Q: The target is a SigE family RNA polymerase sigma factor from Actinomycetes, possibly a single domain: MTPSEEESFTQFVRNHADGLLRLARLLVPDAAEAEDLLQTALLRLARHWSRRLDSPEGYARTVLVNLVRDRGRRSHLVPVPVPVPAVADWGPSGADHAEAIAARAQLDQILAVLPPRQRVTVVLRVIYDLSESETAAVMRCSTGTVKSNLARGLKRVSATLTSTNTSVEELAR

The starting binder is a nanobody, numbered sequentially along its chain: QVQLQESGGGLVQAGGSLRLSCAVSGITVSDATAYWYRQAPGKQRELVAIISRLFGADYADSAKGRFTISRDNTKNTVYLQMDNLKPEDTAVYYCNAYRRRGEYWGQGTQVTVSS

Co-folded model of the target and the binder:
Amino acid sequence: MTPSEEESFTQFVRNHADGLLRLARLLVPDAAEAEDLLQTALLRLARHWSRRLDSPEGYARTVLVNLVRDRGRRSHLVPVPVPVPAVADWGPSGADHAEAIAARAQLDQILAVLPPRQRVTVVLRVIYDLSESETAAVMRCSTGTVKSNLARGLKRVSATLTSTNTSVEELAR
Amino acid sequence: QVQLQESGGGLVQAGGSLRLSCAVSGITVSDATAYWYRQAPGKQRELVAIISRLFGADYADSAKGRFTISRDNTKNTVYLQMDNLKPEDTAVYYCNAYRRRGEYWGQGTQVTVSS
Repeated sequence: MTPSEEESFTQFVRNHADGLLRLARLLVPDAAEAEDLLQTALLRLARHWSRRLDSPEGYARTVLVNLVRDRGRRSHLVPVPVPVPAVADWGPSGADHAEAIAARAQLDQILAVLPPRQRVTVVLRVIYDLSESETAAVMRCSTGTVKSNLARGLKRVSATLTSTNTSVEELAR
Repeated sequence: QVQLQESGGGLVQAGGSLRLSCAVSGITVSDATAYWYRQAPGKQRELVAIISRLFGADYADSAKGRFTISRDNTKNTVYLQMDNLKPEDTAVYYCNAYRRRGEYWGQGTQVTVSS
């Protein structure tokens, strides 16, 4: 990679890392794991930077989705998350951010109950508003698989949300 | 009201090139995912290319290496550049867009590739 290419890559990372991290944090429950996924995606993007990608951001998002999609074969027995009350005291930054932290913790708990393929499907279809056919293209599966993963994912999420009258879109804000 | 208007179809010899245009009004093309589909006589409509709002371009196997989907946000227009055309590419080509659970279709433009 030339010095000019390194500068343009660095500027890309500065401009896009926050949005890519947000996607990664939706795809996996653990924040350190989400940062590791982002690092992997950025390293792969850097290796391809000189190829003049049509959509560098789209490439990075694709890598993030692929990494989580492929984990589903090994991760279908994901442990139950630590109860939220055990971490209730970890918000030292004041009341202004307490609502956002609580809403994010609730979204993380809801998504954590989903197997990886169902979770990715819910995130893409509901939070990012992809069509069924676009989701199938990104996931490299049939539209029938997208339909079934979404239906199963929403059934489990719906059971959790019934008592709060809250939607996944509202929590993901 | 959302409208999609294709243009640029026609008759071309095998090995030739065409560029299809899809002028979009009523939505901002950068906020949507756009698609090119085609339908040959007696066949089902098939996806040719996609330009995702979030994931970039992707292509059917039959189009890879020959077709390029793109958009021009200042003209609010989606393009399909078709190179090295073959008689089996003969079809009506449709522009399609998806935004916020809305799906919109153009009327189609005929592409005919002679041998």

Where is the site?

A: It spans helical stretches of the target around Arg61, Tyr128 and Glu134, plus the loop from Asp129 to Ser131. All structures and all changes in binding here are computed estimates, not measurements.

Q: Does the binder edit Gly56Pro leave binding intact?

A: Yes, and it is predicted to improve it. In CDR2, glycine only grazes the target's Ser55, whereas proline rests against target Ser55 and Gly58 and may also stiffen the loop. This becomes the baseline.

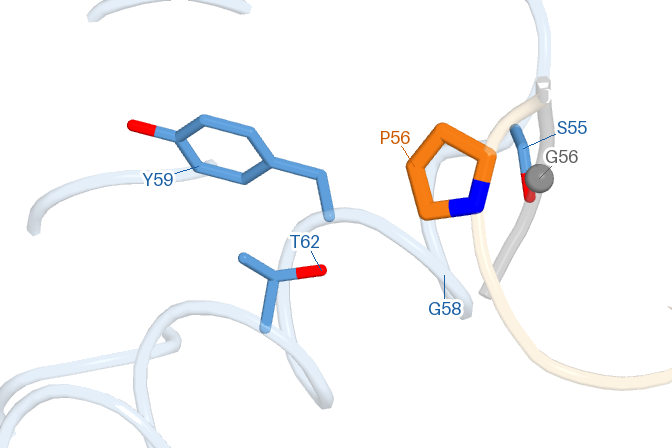
Gly56Pro near target Ser55, Gly58, Tyr59 and Thr62, with the old side chain gray, the new one orange and target residues blue. These views use one predicted model apiece and draw its polar contacts as dashes; the discussion ignores those that don't recur across predictions.

Q: Does the binder bind better with Thr33Ser/Gly102Arg?

A: Yes, better in the model, and both edits stay. Ser33 in CDR1 keeps threonine's hydrogen bond to target Glu134 without its packing. Position 102 in CDR3 has no lasting contact either way, while binder Arg53 gains a hydrogen bond to the target's Asp129 backbone. Neither edit can be credited alone.

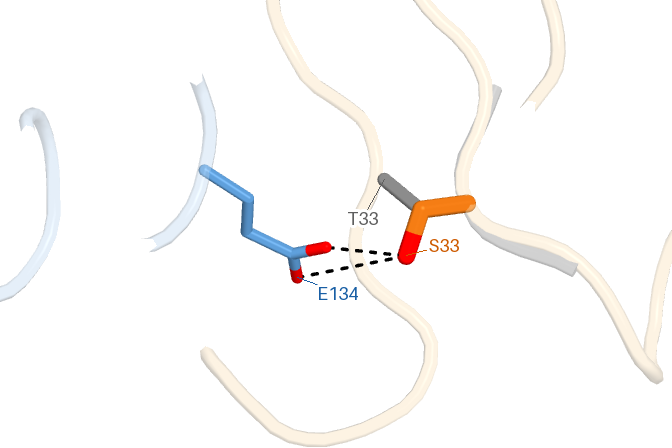
Thr33Ser beside target Glu134.

Q: Which direction does binding move with Asp58Phe?

A: Steeply downward, by prediction. Asp58 in CDR2 forms a salt bridge with target Arg140, which phenylalanine cannot do. That may matter in this baseline, but the variant has no reliable placement, so the cause is uncertain.

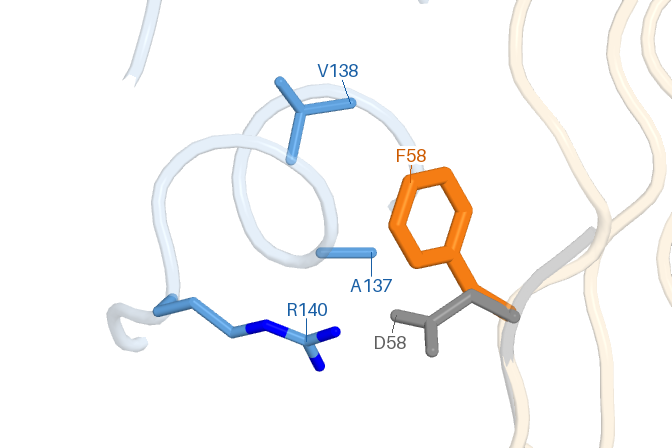
Asp58Phe laid onto the earlier pose, near target Ala137, Val138 and Arg140.

Q: Does Ser52Thr leave binding intact?

A: No, it severely impairs predicted binding. Threonine keeps this CDR2 serine's hydrogen bond to target Glu134 and adds packing there, so the contacts don't explain the loss.

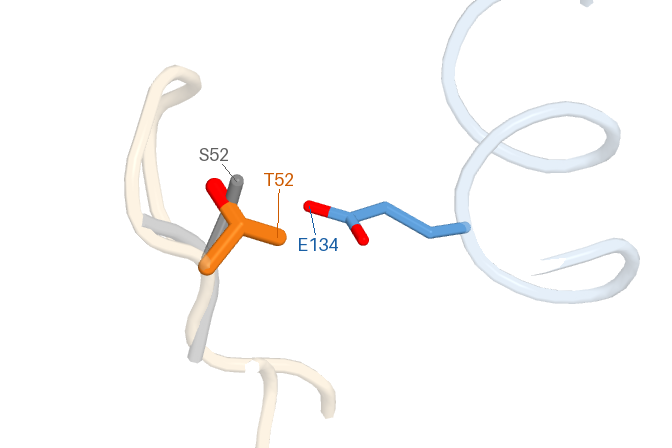
Ser52Thr beside target Glu134.

Q: Is binding better with Ser52Ala/Asp58Glu?

A: No, it is predicted to be worse. Alanine touches target Glu134 but has no hydroxyl to bond with it. The longer Glu58 lies against target Ala137 instead of pairing with Arg140, and binder Arg53 loses its bond to target Asp129. Any of these losses could contribute.

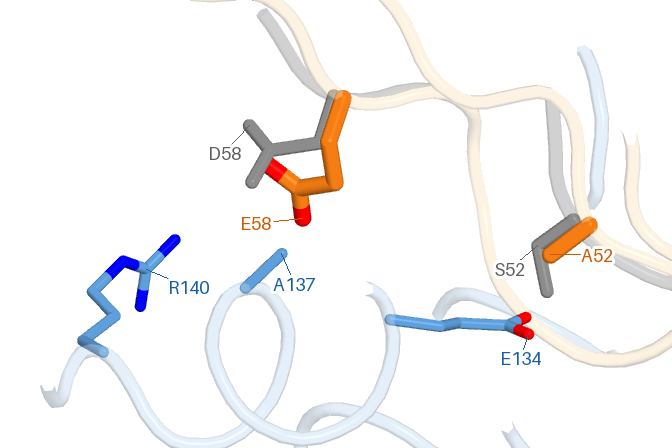
Ser52Ala/Asp58Glu near target Glu134, Ala137 and Arg140.

Q: Which way does binding move with Phe55Tyr?

A: Sharply downward in the model. Phe55 in CDR2 nestles among target Arg61, Thr62, Val65, Leu124, Leu130 and Val138. Tyrosine loses the Val65 contact, and binder Arg53 lets go of target Asp129. This largely hydrophobic pocket probably accommodates a hydroxyl poorly.

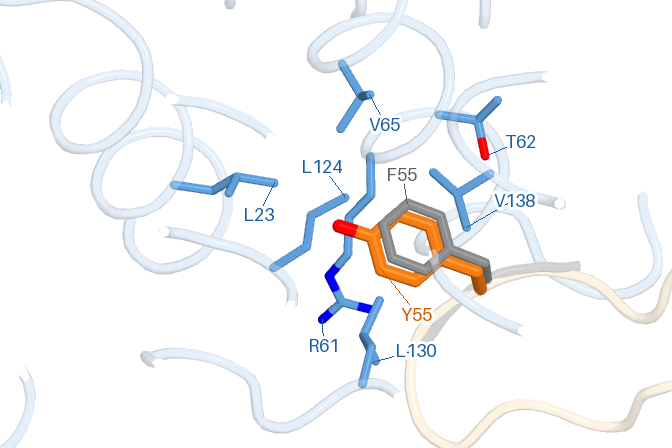
Phe55Tyr among target Leu23, Arg61, Thr62, Val65, Leu124, Leu130 and Val138.

Q: Does Leu54Tyr leave binding intact?

A: Yes, predicted binding is essentially untouched. Either CDR2 residue leans on target Arg61 and Tyr128 and hydrogen-bonds to Arg61 through its own backbone. Binder Arg53 loses its bonds to the target's Tyr128 and Asp129 backbone, at no evident net cost. The baseline keeps leucine.

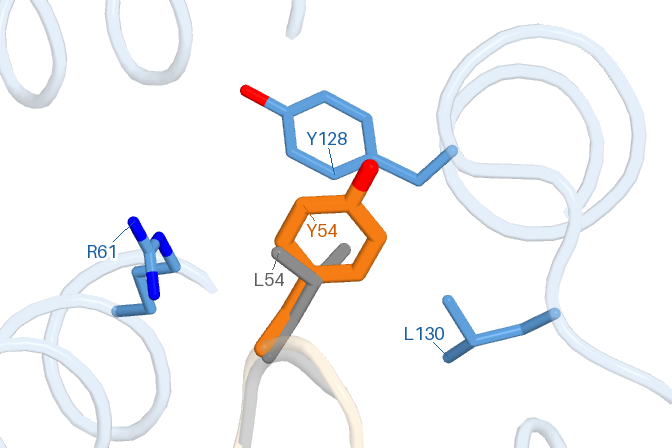
Leu54Tyr near target Arg61, Tyr128 and Leu130.

Q: Does the binder bind better with Ser33Arg/Arg53Tyr?

A: No, far worse by prediction, with no dependable pose. In the baseline, Ser33 bonds to target Glu134, and Arg53 to the target's Tyr128 and Asp129 backbone. Arginine may crowd position 33 and tyrosine may not replace those backbone bonds, but the effects can't be separated.

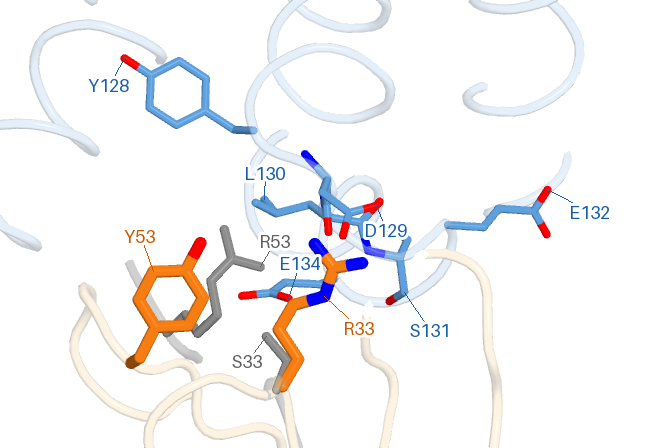
Ser33Arg/Arg53Tyr laid onto the earlier pose, near target Tyr128, Asp129, Ser131 and Glu134.

Q: Which direction does binding move with Tyr35Asn?

A: Upward, as computed. Tyr35 in CDR1 hydrogen-bonds to target Ser131 and presses on Glu134, while asparagine merely brushes target Ser133. However, binder Ser33 and Ser52 now pack against target Glu134, and binder Ile50 against Ser133. A smaller side chain may let these neighbors settle closer. Asn35 joins the baseline.

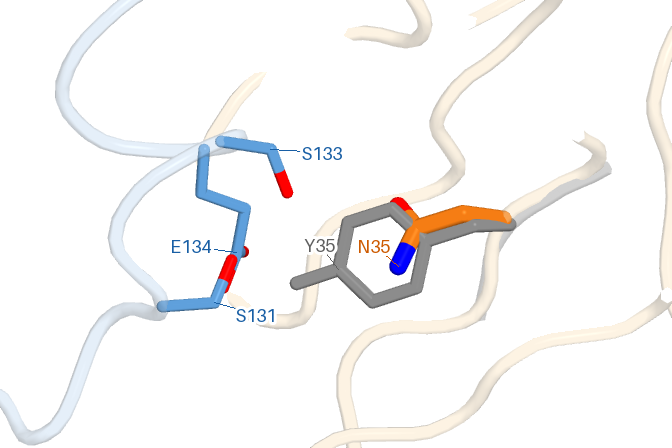
Tyr35Asn near target Ser131, Ser133 and Glu134.

Q: Does Leu54Arg/Arg99Phe leave binding intact?

A: No, it impairs modelled binding. Arg54 keeps the backbone bond to target Arg61 but brings a positive charge near it and gives up leucine's contact with target Leu130. Binder Arg53 loses its bonds to the target backbone. Position 99 in CDR3 hardly reaches target Asp129 either way. Repulsion is plausible, though Arg99Phe may contribute.

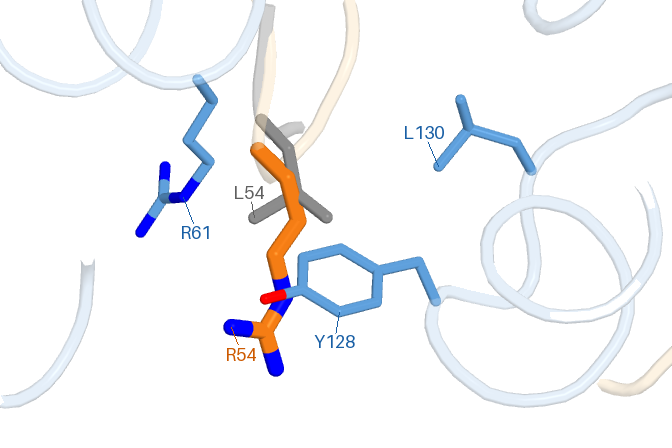
Leu54Arg near target Arg61, Tyr128 and Leu130.

Q: Is binding better with Ser33Pro/Ser52Glu/Leu54Val?

A: No, the prediction is much worse, and the binder's position is uncertain. The hydroxyls that bond to target Glu134 are gone, Glu52 could repel that acid, and valine has less reach than leucine toward target Tyr128 and Leu130. Which matters most is unresolved.

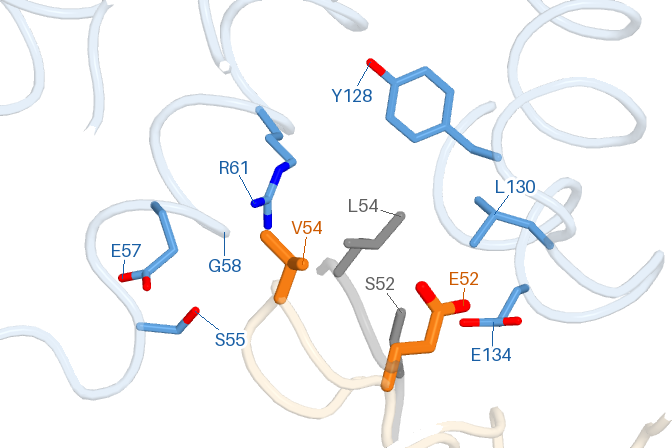
Ser52Glu and Leu54Val laid onto the earlier pose, near target Arg61, Tyr128, Leu130 and Glu134.

Q: Which way does binding move with Leu54Asp/Phe55Val?

A: Far downward in the prediction. Asp54 gains a salt bridge with target Arg61 but loses leucine's packing and approaches the similarly charged target Glu134. Val55 touches Glu134 instead of filling the pocket. Binder Asn35 and Leu47 gain contacts with target Ser133, while binder Ser33, Tyr37 and Arg53 lose hydrogen bonds. The new charge pair apparently cannot make up for these losses.

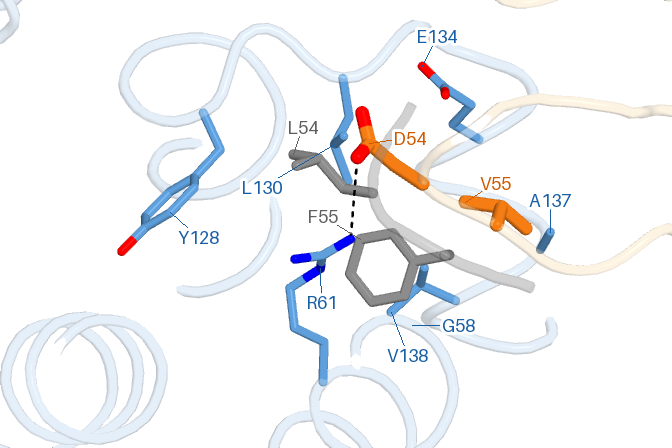
Leu54Asp/Phe55Val near target Arg61, Tyr128, Leu130, Glu134 and Val138.

Q: Does Ile50Arg/Phe55Ile/Asp58Val leave binding intact?

A: No, computed binding drops heavily, and no trustworthy pose emerges. In the baseline's CDR2, Ile50 lies against target Ser133 and Glu134, Phe55 fills the pocket, and Asp58 now rests on target Ala137. Crowding by arginine or the missing ring could be responsible, but no edit is isolated.

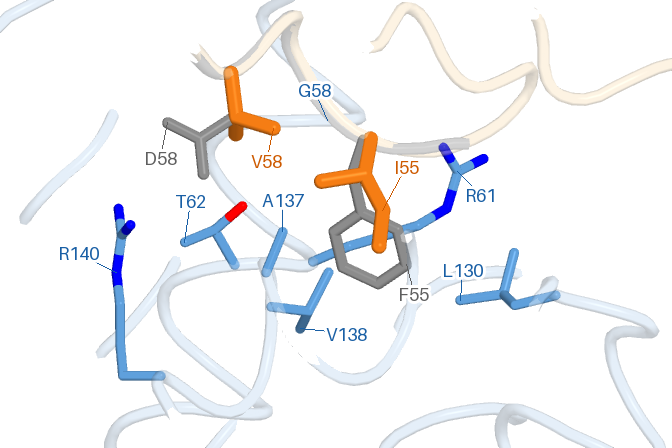
Phe55Ile and Asp58Val laid onto the earlier pose, near target Arg61, Leu130, Ala137, Val138 and Arg140.

Q: With Asn35 in place, is binding better with Leu54Tyr?

A: No, about the same in the model. Tyrosine retains the contacts with target Arg61 and Tyr128 but not Leu130. Binder Arg53 again loses its bonds to the target backbone, and binder Ser33 its packing on target Glu134. Leucine stays.

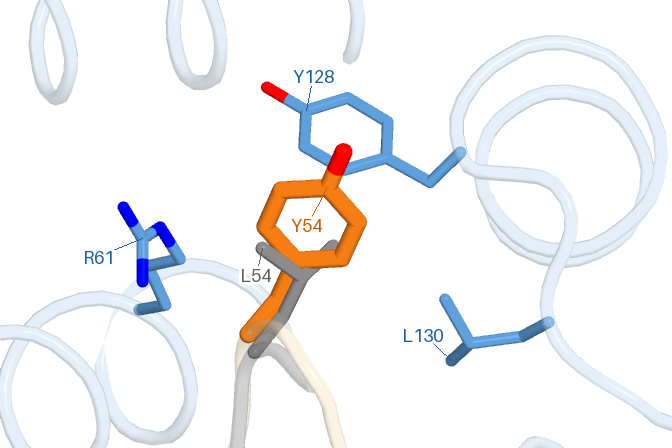
Leu54Tyr beside target Arg61, Tyr128 and Leu130.

Q: Which direction does binding move with Asn35His/Ala57Thr/Asp58Phe?

A: Upward, by prediction, and all three enter the baseline. His35 restores a hydrogen bond to target Ser131 with a smaller ring than tyrosine's. Position 57 in CDR2 has no persistent contact before or after, and Phe58 replaces aspartate against the nonpolar target Ala137. Binder Leu47 gains packing on target Ser133, while binder Ser33 loses its packing on Glu134.

Asp58Phe fared badly earlier, but this time there is no salt bridge to target Arg140 to lose. That may explain the difference, as may the accompanying edits.

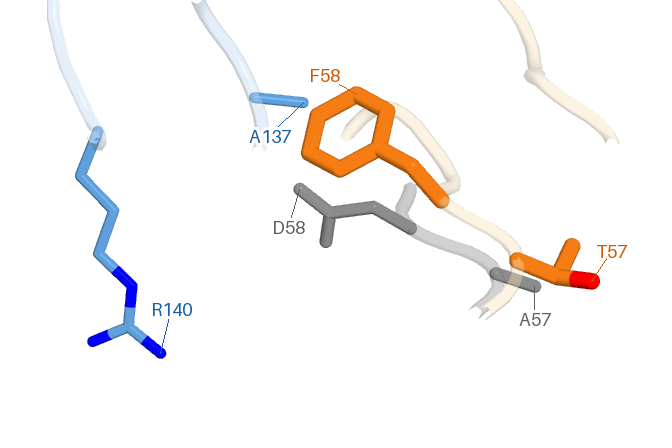
Ala57Thr and Asp58Phe near target Ala137 and Arg140.

Q: Does Arg100Asn leave binding intact?

A: Yes, predicted binding is essentially unchanged. This CDR3 position bonds to target Asp129 through its own backbone, which asparagine does equally well. The baseline keeps arginine.

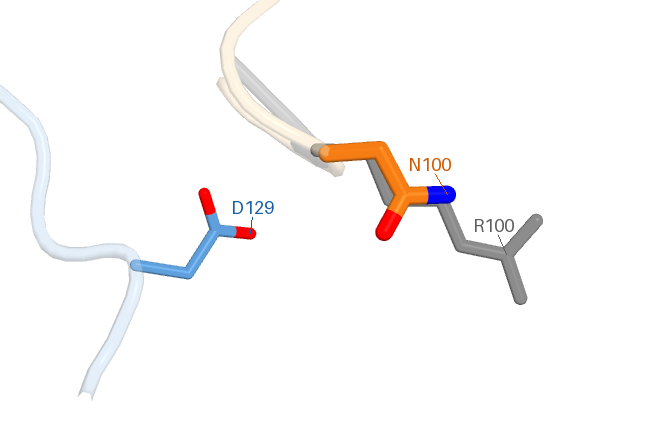
Arg100Asn beside target Asp129.

Q: Which design is best overall?

A: The one carrying Thr33Ser/Tyr35His/Gly56Pro/Ala57Thr/Asp58Phe/Gly102Arg. It is predicted to bind far better than the start, with a confidently modelled interface.

Its sequence is: QVQLQESGGGLVQAGGSLRLSCAVSGITVSDASAHWYRQAPGKQRELVAIISRLFPTFYADSAKGRFTISRDNTKNTVYLQMDNLKPEDTAVYYCNAYRRRREYWGQGTQVTVSS

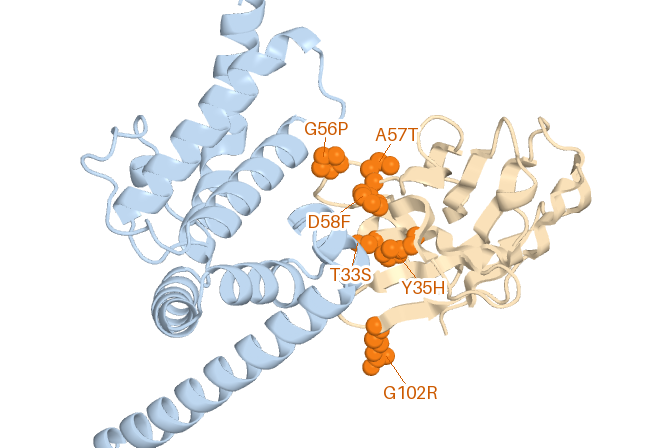
The whole final complex, with the target pale blue, the binder pale orange and side chains that differ from the start as orange spheres.

Q: What does this target want from a binder?

A: The predictions favor phenylalanine at binder position 55, filling the pocket lined by target Val65, Leu124, Leu130 and Val138. Beside it, they favor proline at 56 and a sizable uncharged residue at 54, leucine or tyrosine, against target Arg61 and Tyr128.

Around target Glu134 they favor small hydrogen-bonding serines at binder 33 and 52, with something smaller than tyrosine at 35. In the best design, binder Arg53, Tyr98 and the backbone at 100 and 101 hold the target's Tyr128 to Ser131 stretch, while binder Tyr37, Leu47 and Ile50 meet target Ser133. Position 100 tolerates asparagine, and the preference at 58 seems to depend on context.

The clearest things to avoid are tyrosine at 55 and threonine at 52. Smaller residues at 55 and charges at 54 also look unfavorable, though they appear only alongside other edits.